This site on a GreA/GreB family elongation factor from Glaciecola poses a problem of mixed chemistry. Along one helix, leucine and tyrosine sit among acidic and basic side chains, while the neighboring strands and loops offer nonpolar patches and backbone groups. A binder has to cover the greasy parts without stranding the polar ones.

Target: MQYKKNLIDHLILELEQAYQAALTEAKRAYSTSTDKANVAENKYDTLALEAAYLAEGQAKRAAQCLADLKATRTLEARDYSPGDAIAVGALIILEDEHEKSLSLFLAPVAGGLKFVVEERAIMVITPSSPLGRHLLGKFVDDEFEFTVGSRKKNYLISDIV

Starting minibinder, 93 residues: MKEIEKLAEKYLKKLEKLVEKQEPDEEEKKALKKIRENLLGEKAEESIKEFKKIFKERLDMDPNVGTWDDYYQVENYLDIIAKLYKFYKKLKQ

In silico complex, binder last:
């Protein structure tokens, strides 16, 4: 299961980089916010207000990145046996009606994150998303219909790793 | 007060531009239009909550729509608009 271990390591690196970037921006936004908060007694100064709201948003993002990173670091690569149901930690391969494949990693966090590992494009999904909820408990060779945007697609679960 | 209105319009335009790049479906377009129609109004928070739900659900299930980072930026703009609404409402009292 070397590929899945590499996938999880790459996900951790993506989240570490996102956390450090978010932390740096939060510190920069906070410094700007406190500088503008000391300007004059005018409580309607939109520059100070805007800076404070942006700083708050950056701090929230940094906290979320850290939480996601911590959750991902506890994730273990598990071996899937024939007949195992999809659970968190699964790498799921879907094929659509046109034999195009989609590779999905079911993780506890970071839904919607996309990256490439060893030339395979991966999208992270979570149990709380519509697609992740639909896939939980399914098996290889199960078929289902799913609405993506305004289109209905038929998918085959061709592999679970 | 008119500065708050100007700032809210600024972040609504940023939100609209970011969402448009994600090729929004009709449900998302309608929800975004409701945010514009209710900007700084009584239904501002309701319209923001509705859009957040719709956008997040689509993002989590469509590989061709936005990224994880795009979601956080959309949420940030929505939060700023909501905070501006609360501040604006307080000034009217």
């Amino acid at each position: 299961m070397q590929y899945k271990k590499n996938l999880i390591d790459h996900l951790i690196l993506e989240l570490e980089q996102a956390y450090q970037a978010a932390l740096t921006e939060a510190k920069r936004a906070y410094s700007t916010s406190t500088d503008k908060a000391n300007v004059a007694e005018n409580k309607y100064d939109t520059l100070a207000l805007e800076a404070a709201y942006l700083a708050e948003g950056q701090a929230k993002r940094a906290a979320q990145c850290l939480a996601d990173l911590k959750a991902t670091r506890t994730l273990e690569a598990r071996d899937y046996s024939p007949g195992d149901a999809i659970a968190v930690g699964a790498l799921i391969i879907l094929e659509d009606e046109h034999e195009k494949s989609l590779s999905l990693f079911l993780a506890p966090v970071a839904g919607g994150l996309k990256f490439v590992v060893e030339e395979r494009a991966i999208m992270v999904i979570t149990p709380s998303s519509p697609l992740g909820r639909h896939l939980l408990g399914k098996f290889v060779d199960d078929e289902f219909e799913f609405t993506v945007g305004s289109r209905k697609k038929n998918y085959l679960i061709s592999d679970i790793v | 007060m008119k500065e708050i209105e100007k700032l809210a319009e600024k972040y609504l335009k940023k939100l609209e531009k970011l969402v448009e790049k994600q090729e929004p479906d009709e449900e998302e377009k309608k929800a975004l239009k409701k945010i514009r129609e209710n900007l700084l109004g009584e239904k501002a928070e309701e319209s923001i909550k509705e859009f957040k739900k719709i956008f997040k659900e689509r993002l989590d299930m469509d590989p061709n729509v936005g990224t994880w980072d795009d979601y956080y930026q959309v949420e940030n703009y929505l939060d700023i608009i909501a905070k501006l609404y609360k501040f604006y409402k307080k000034l009217k009292q």

All structures and outcomes here came from computation, with no experimental measurement. Each mutant was compared with its parent, the best design up to that point.

## Mutant 1: R58D

Binder R58, in helix 3, had no stable contact with the target. Reversing its charge left the ranking about the same. D58 found no partner either, which probably explains the indifference.

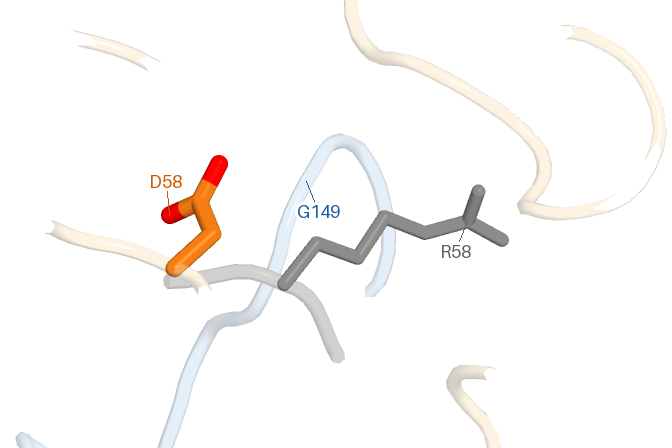
R58D near target G149, with the old side chain gray, the new one orange and target residues blue. Throughout, dashed lines are the polar contacts of just the one model drawn; the text follows the consensus of the predictions, so the two can differ.

## Mutant 2: I4S

In binder helix 1, I4 only grazed target T46 and L49. The serine mutant ranked about level with the parent. S4 still brushed T46, and the larger side chain had apparently contributed little.

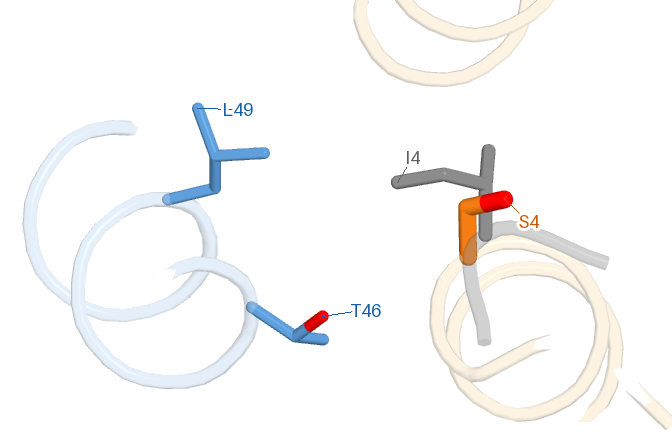
I4S with target T46 and L49.

## Mutant 3: L7M and F87W

Binder L7 in helix 1 rested against target E50, and F87 in helix 4 against target L49. Changed together, they ranked far lower. M7 touched both T46 and E50, while W87 stayed on L49. Either side chain may have fitted poorly, but the contacts offered no clear explanation.

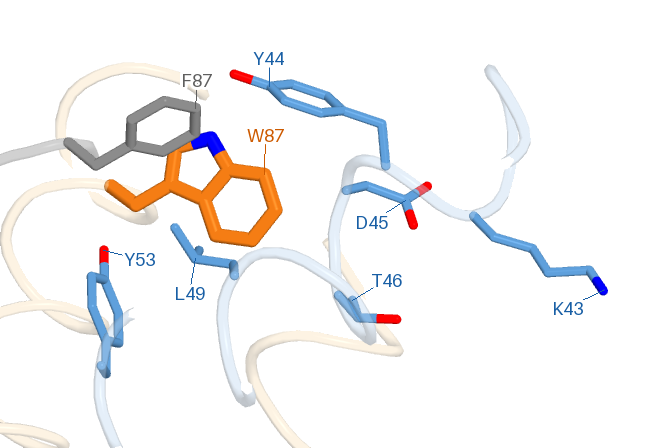
F87W with target T46, L49, Y53 and nearby residues.

## Mutant 4: K83F

In binder helix 4, K83 lay against target Y53 and formed a salt bridge with target E56. Phenylalanine here ranked far lower. No reliable pose emerged, so its contacts were unknown. Lysine can serve a ring with its hydrocarbon stem and an acid with its charged tip, and phenylalanine plausibly suffered for lacking that charge.

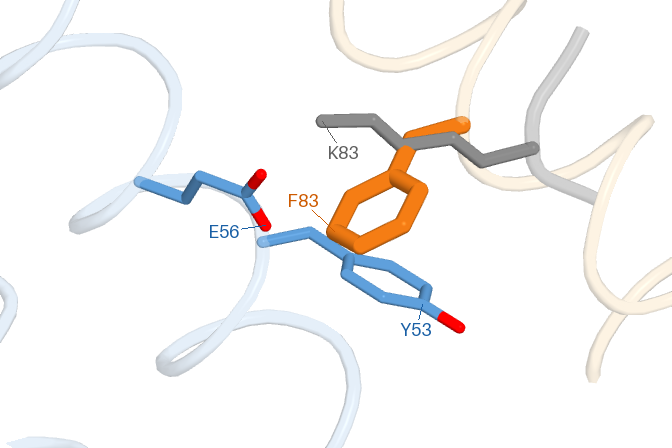
K83F with target Y53 and E56.

## Mutant 5: L84E

Binder L84, next along the helix, also leaned on target Y53. The mutant ranked lower. E84 kept the packing and added a hydrogen bond to Y53, but that probably did not repay the cost of partly burying a carboxylate.

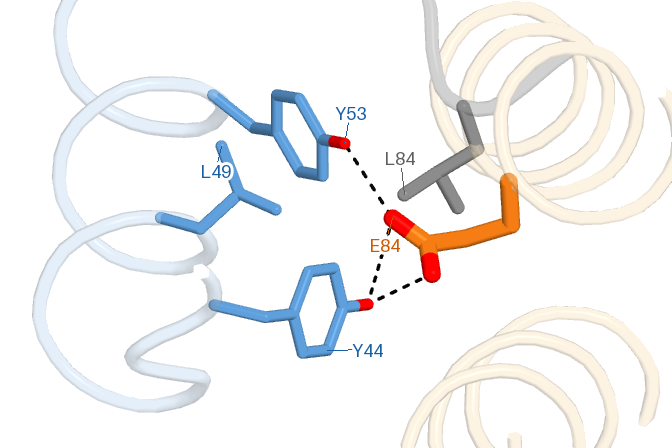
L84E with target Y44, L49 and Y53.

## Mutant 6: E3L and W68R

Binder E3 in helix 1 touched target T46, while W68 in helix 4 nestled against target L15, A18 and L113. The ranking barely moved. L3 stayed on T46, and R68 formed a salt bridge with target D68, also touching A110 and hydrogen bonding to its backbone. These polar contacts may have offset the lost aromatic packing.

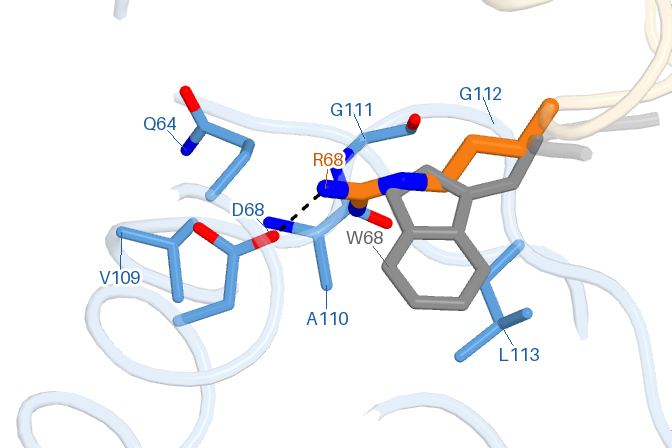
W68R with target D68, A110, L113 and nearby residues.

## Mutant 7: Y11F and Y72K

Binder Y11 in helix 1 packed against target E50 and hydrogen bonded to it, and Y72 in helix 4 lay on target R61 and Q64. Replacing both tyrosines gave a far lower ranking. F11 touched E50 and L54 but had no hydroxyl to donate, while K72 scarcely reached its old neighbors. Either loss could have mattered, as could placing a positive charge near R61.

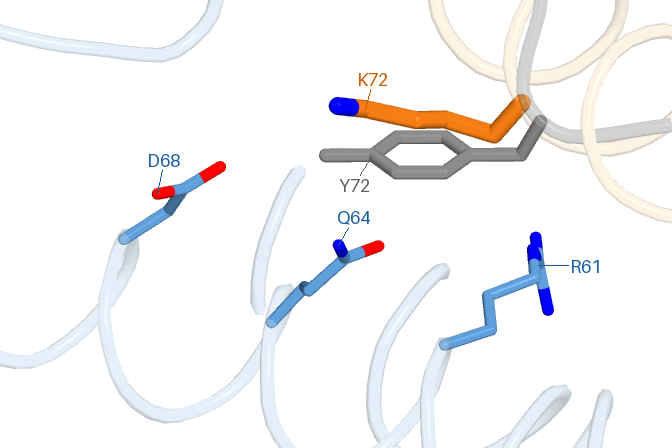
Y72K with target R61, Q64 and D68.

## Mutant 8: V65F

Binder V65, in the loop before helix 4, made a backbone hydrogen bond with target K114. This mutant ranked higher and became the parent. F65 kept that bond and showed no new packing of its own. Elsewhere, binder K56 bonded to the backbone of target G111, binder L59 met target G112, and binder R58 approached the like-charged target R151. The benefit may therefore have come indirectly, through a shift in helix 3.

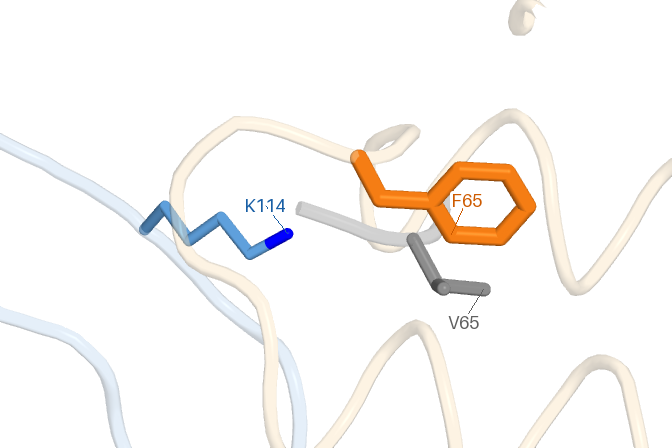
V65F with target K114.

## Mutant 9: R58V and D62N

Binder R58 now lay against target R151, and loop residue D62 had a backbone hydrogen bond with target K114. The double mutant ranked far lower. Neither new residue held a stable contact, and binder K56, P63 and G66 lost theirs with target G111, L102 and K114, respectively. Since R58D had been tolerated in the earlier parent, suspicion fell on D62N disturbing the loop, though it was not tested alone.

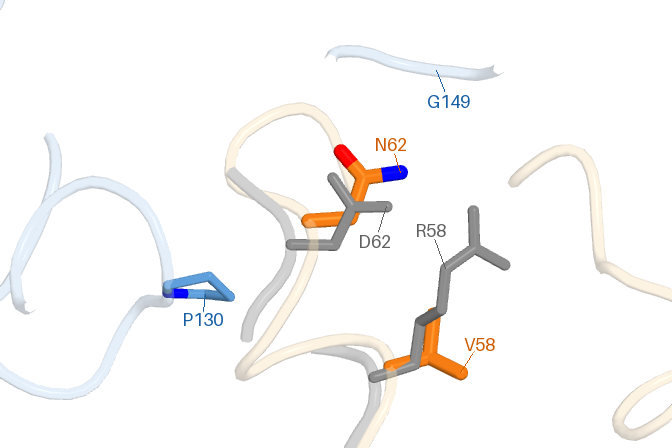
D62N and R58V with target P130 and G149, the old binder overlaid on the new pose.

## Mutant 10: N76L and F87H

In binder helix 4, N76 skimmed target L54, G57 and Q58, while F87 sat on target L49. The pair ranked higher, and both changes were carried forward. L76 settled onto G57, and H87 kept the L49 contact. Glycine leaves a hollow on a helix surface that leucine could plausibly fill, but the credit could not be divided between the changes.

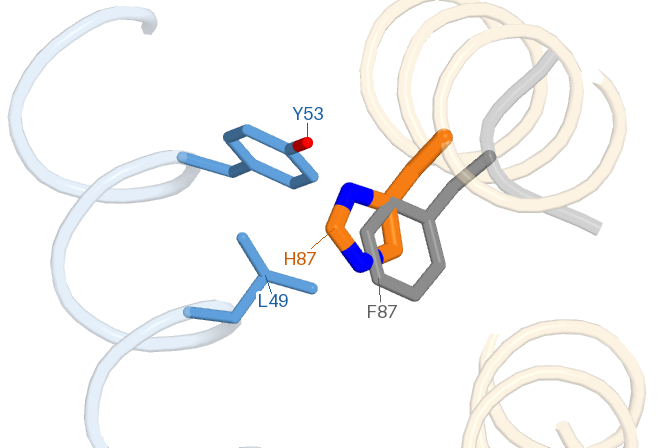
F87H with target L49 and Y53.

## Mutant 11: K56H and H87A

Binder K56 in helix 3 hydrogen bonded to the backbone of target G111, and H87 covered target L49. This combination ranked far below the parent. H56 had no lasting partner, A87 merely brushed target Y53, and binder L59 and D60 lost their contacts with target G112. Both replacements were probably too short for their old jobs.

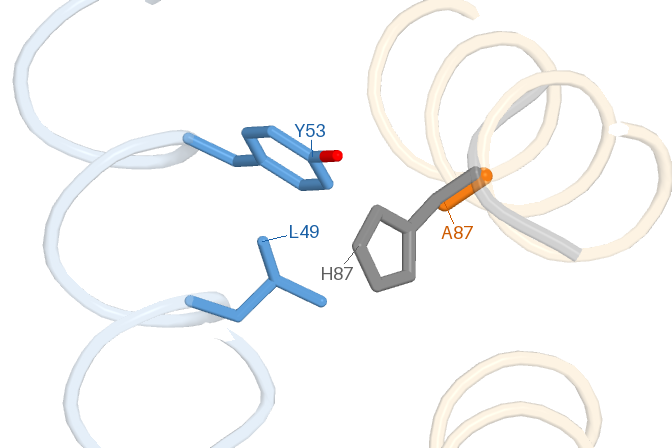
H87A with target L49 and Y53.

## Mutant 12: L7E and E75D

Binder L7 still rested on target E50, whereas E75 in helix 4 hardly reached target K60. A far lower ranking followed. E7 remained against E50, putting two negative charges together, and D75 had no stable contact. Repulsion was a likely contributor, although the paired change left that uncertain.

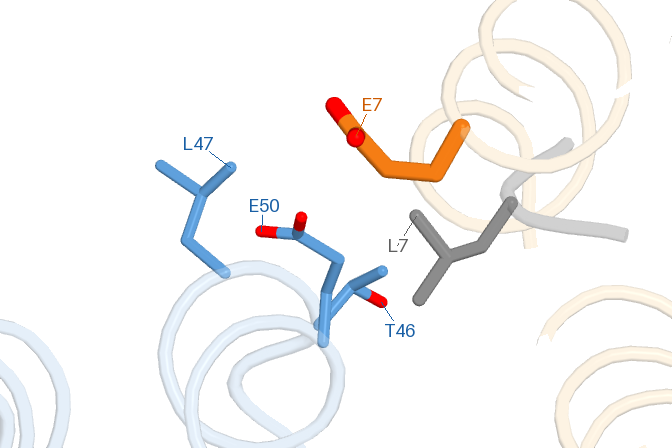
L7E with target T46, L47 and E50.

## Mutant 13: E3K and L7H

Binder E3 and L7 lay on target T46 and E50, respectively. With lysine and histidine in their places, the design ranked far lower. K3 stayed on T46, while H7 touched and hydrogen bonded to both T46 and E50. Methionine, glutamate and histidine at position 7 had now all accompanied large drops, suggesting a preference for leucine's shape and nonpolar surface, though each came with a second change.

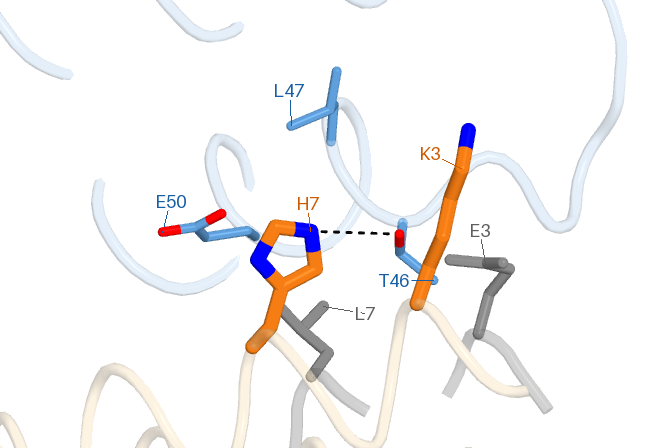
L7H and E3K with target T46, L47 and E50.

## Mutant 14: I80W

Binder I80, in helix 4, packed against target L54. Tryptophan ranked far lower. W80 lay on target E50 and Y53 instead, suggesting that the ring was too bulky for the space isoleucine had occupied.

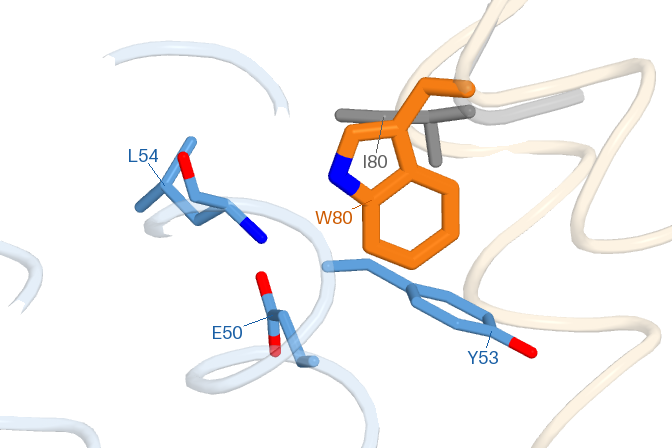
I80W with target E50, Y53 and L54.

## Mutant 15: D62I

In this parent, binder D62 made only glancing contact with target K114 and M123. The isoleucine mutant ranked lower. I62 reached target V148, but hydrogen bonds from binder K56, L59 and D60 to target G111, K114 and G112 disappeared. Together with the D62N mutant, this hinted that aspartate helped to position the loop and the end of helix 3.

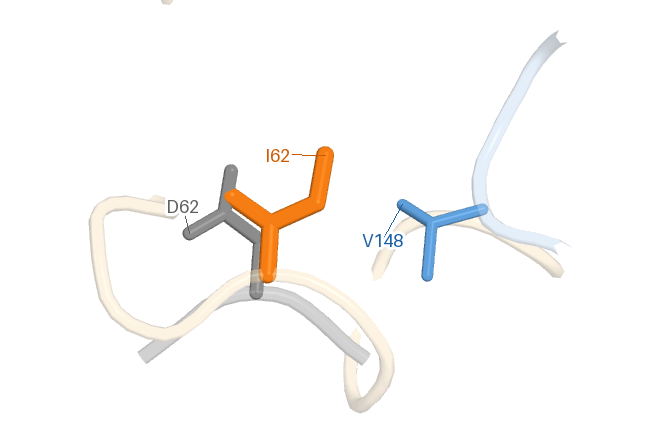
D62I with target V148.

## Mutant 16: D60E

Binder D60, at the end of helix 3, touched target S129 and hydrogen bonded to the backbone of target G112. Lengthening it to glutamate ranked higher, and the change was kept. E60 gave up the G112 bond, formed one with S129 and lay against both S129 and G111. Binder D62 also regained its backbone bond with target K114. The extra methylene probably gave the carboxylate a more comfortable reach.

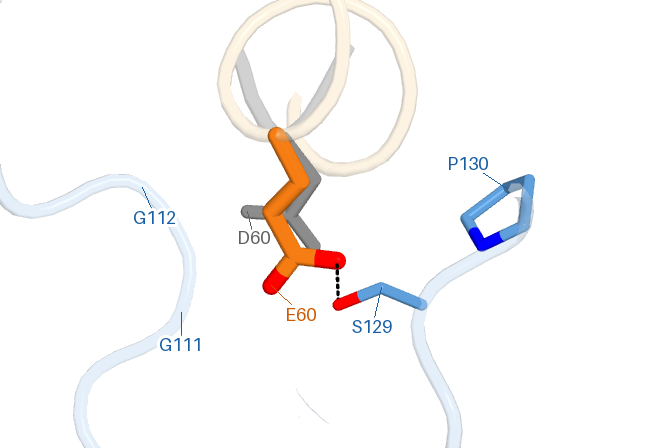
D60E with target G111, G112, S129 and P130.

## What the predictions favor

The best design overall carried V65F, N76L, F87H and D60E. It ranked far higher than the start, with a confidently predicted interface.

Final sequence: MKEIEKLAEKYLKKLEKLVEKQEPDEEEKKALKKIRENLLGEKAEESIKEFKKIFKERLEMDPNFGTWDDYYQVELYLDIIAKLYKHYKKLKQ

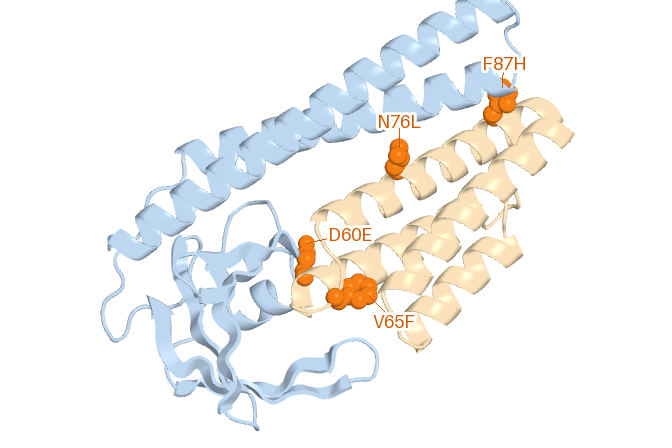
The final complex, with the target pale blue, the binder pale orange and side chains that differ from the start as orange spheres.

Along the target helix, the predictions favored moderately sized nonpolar side chains: binder I80 and L84 around target Y53 and L54, and, on evidence from paired changes, L7 against target E50 and L76 over target G57. Paired changes also pointed to a modest ring at binder 87 over target L49, and to keeping Y11 at target E50 and Y72 at target R61. Binder K83 suited target Y53 and E56. Binder K10, D69 and D79 formed salt bridges with target E50, R61 and K60, but were never varied.

At the strands and loops, the models favored backbone hydrogen bonds with target K114, with aspartate at binder 62, phenylalanine at 65 and a glutamate at 60 reaching target S129. Binder positions 4 and 58 looked tolerant, and 68 accepted arginine alongside E3L.

The predictions argued against a bulky ring at binder 80, an aromatic in place of K83, and acids at 84 or probably 7. An extra hydrogen bond or nonpolar contact was no guarantee of stronger predicted binding when the side chain fitted poorly or disturbed its neighbors.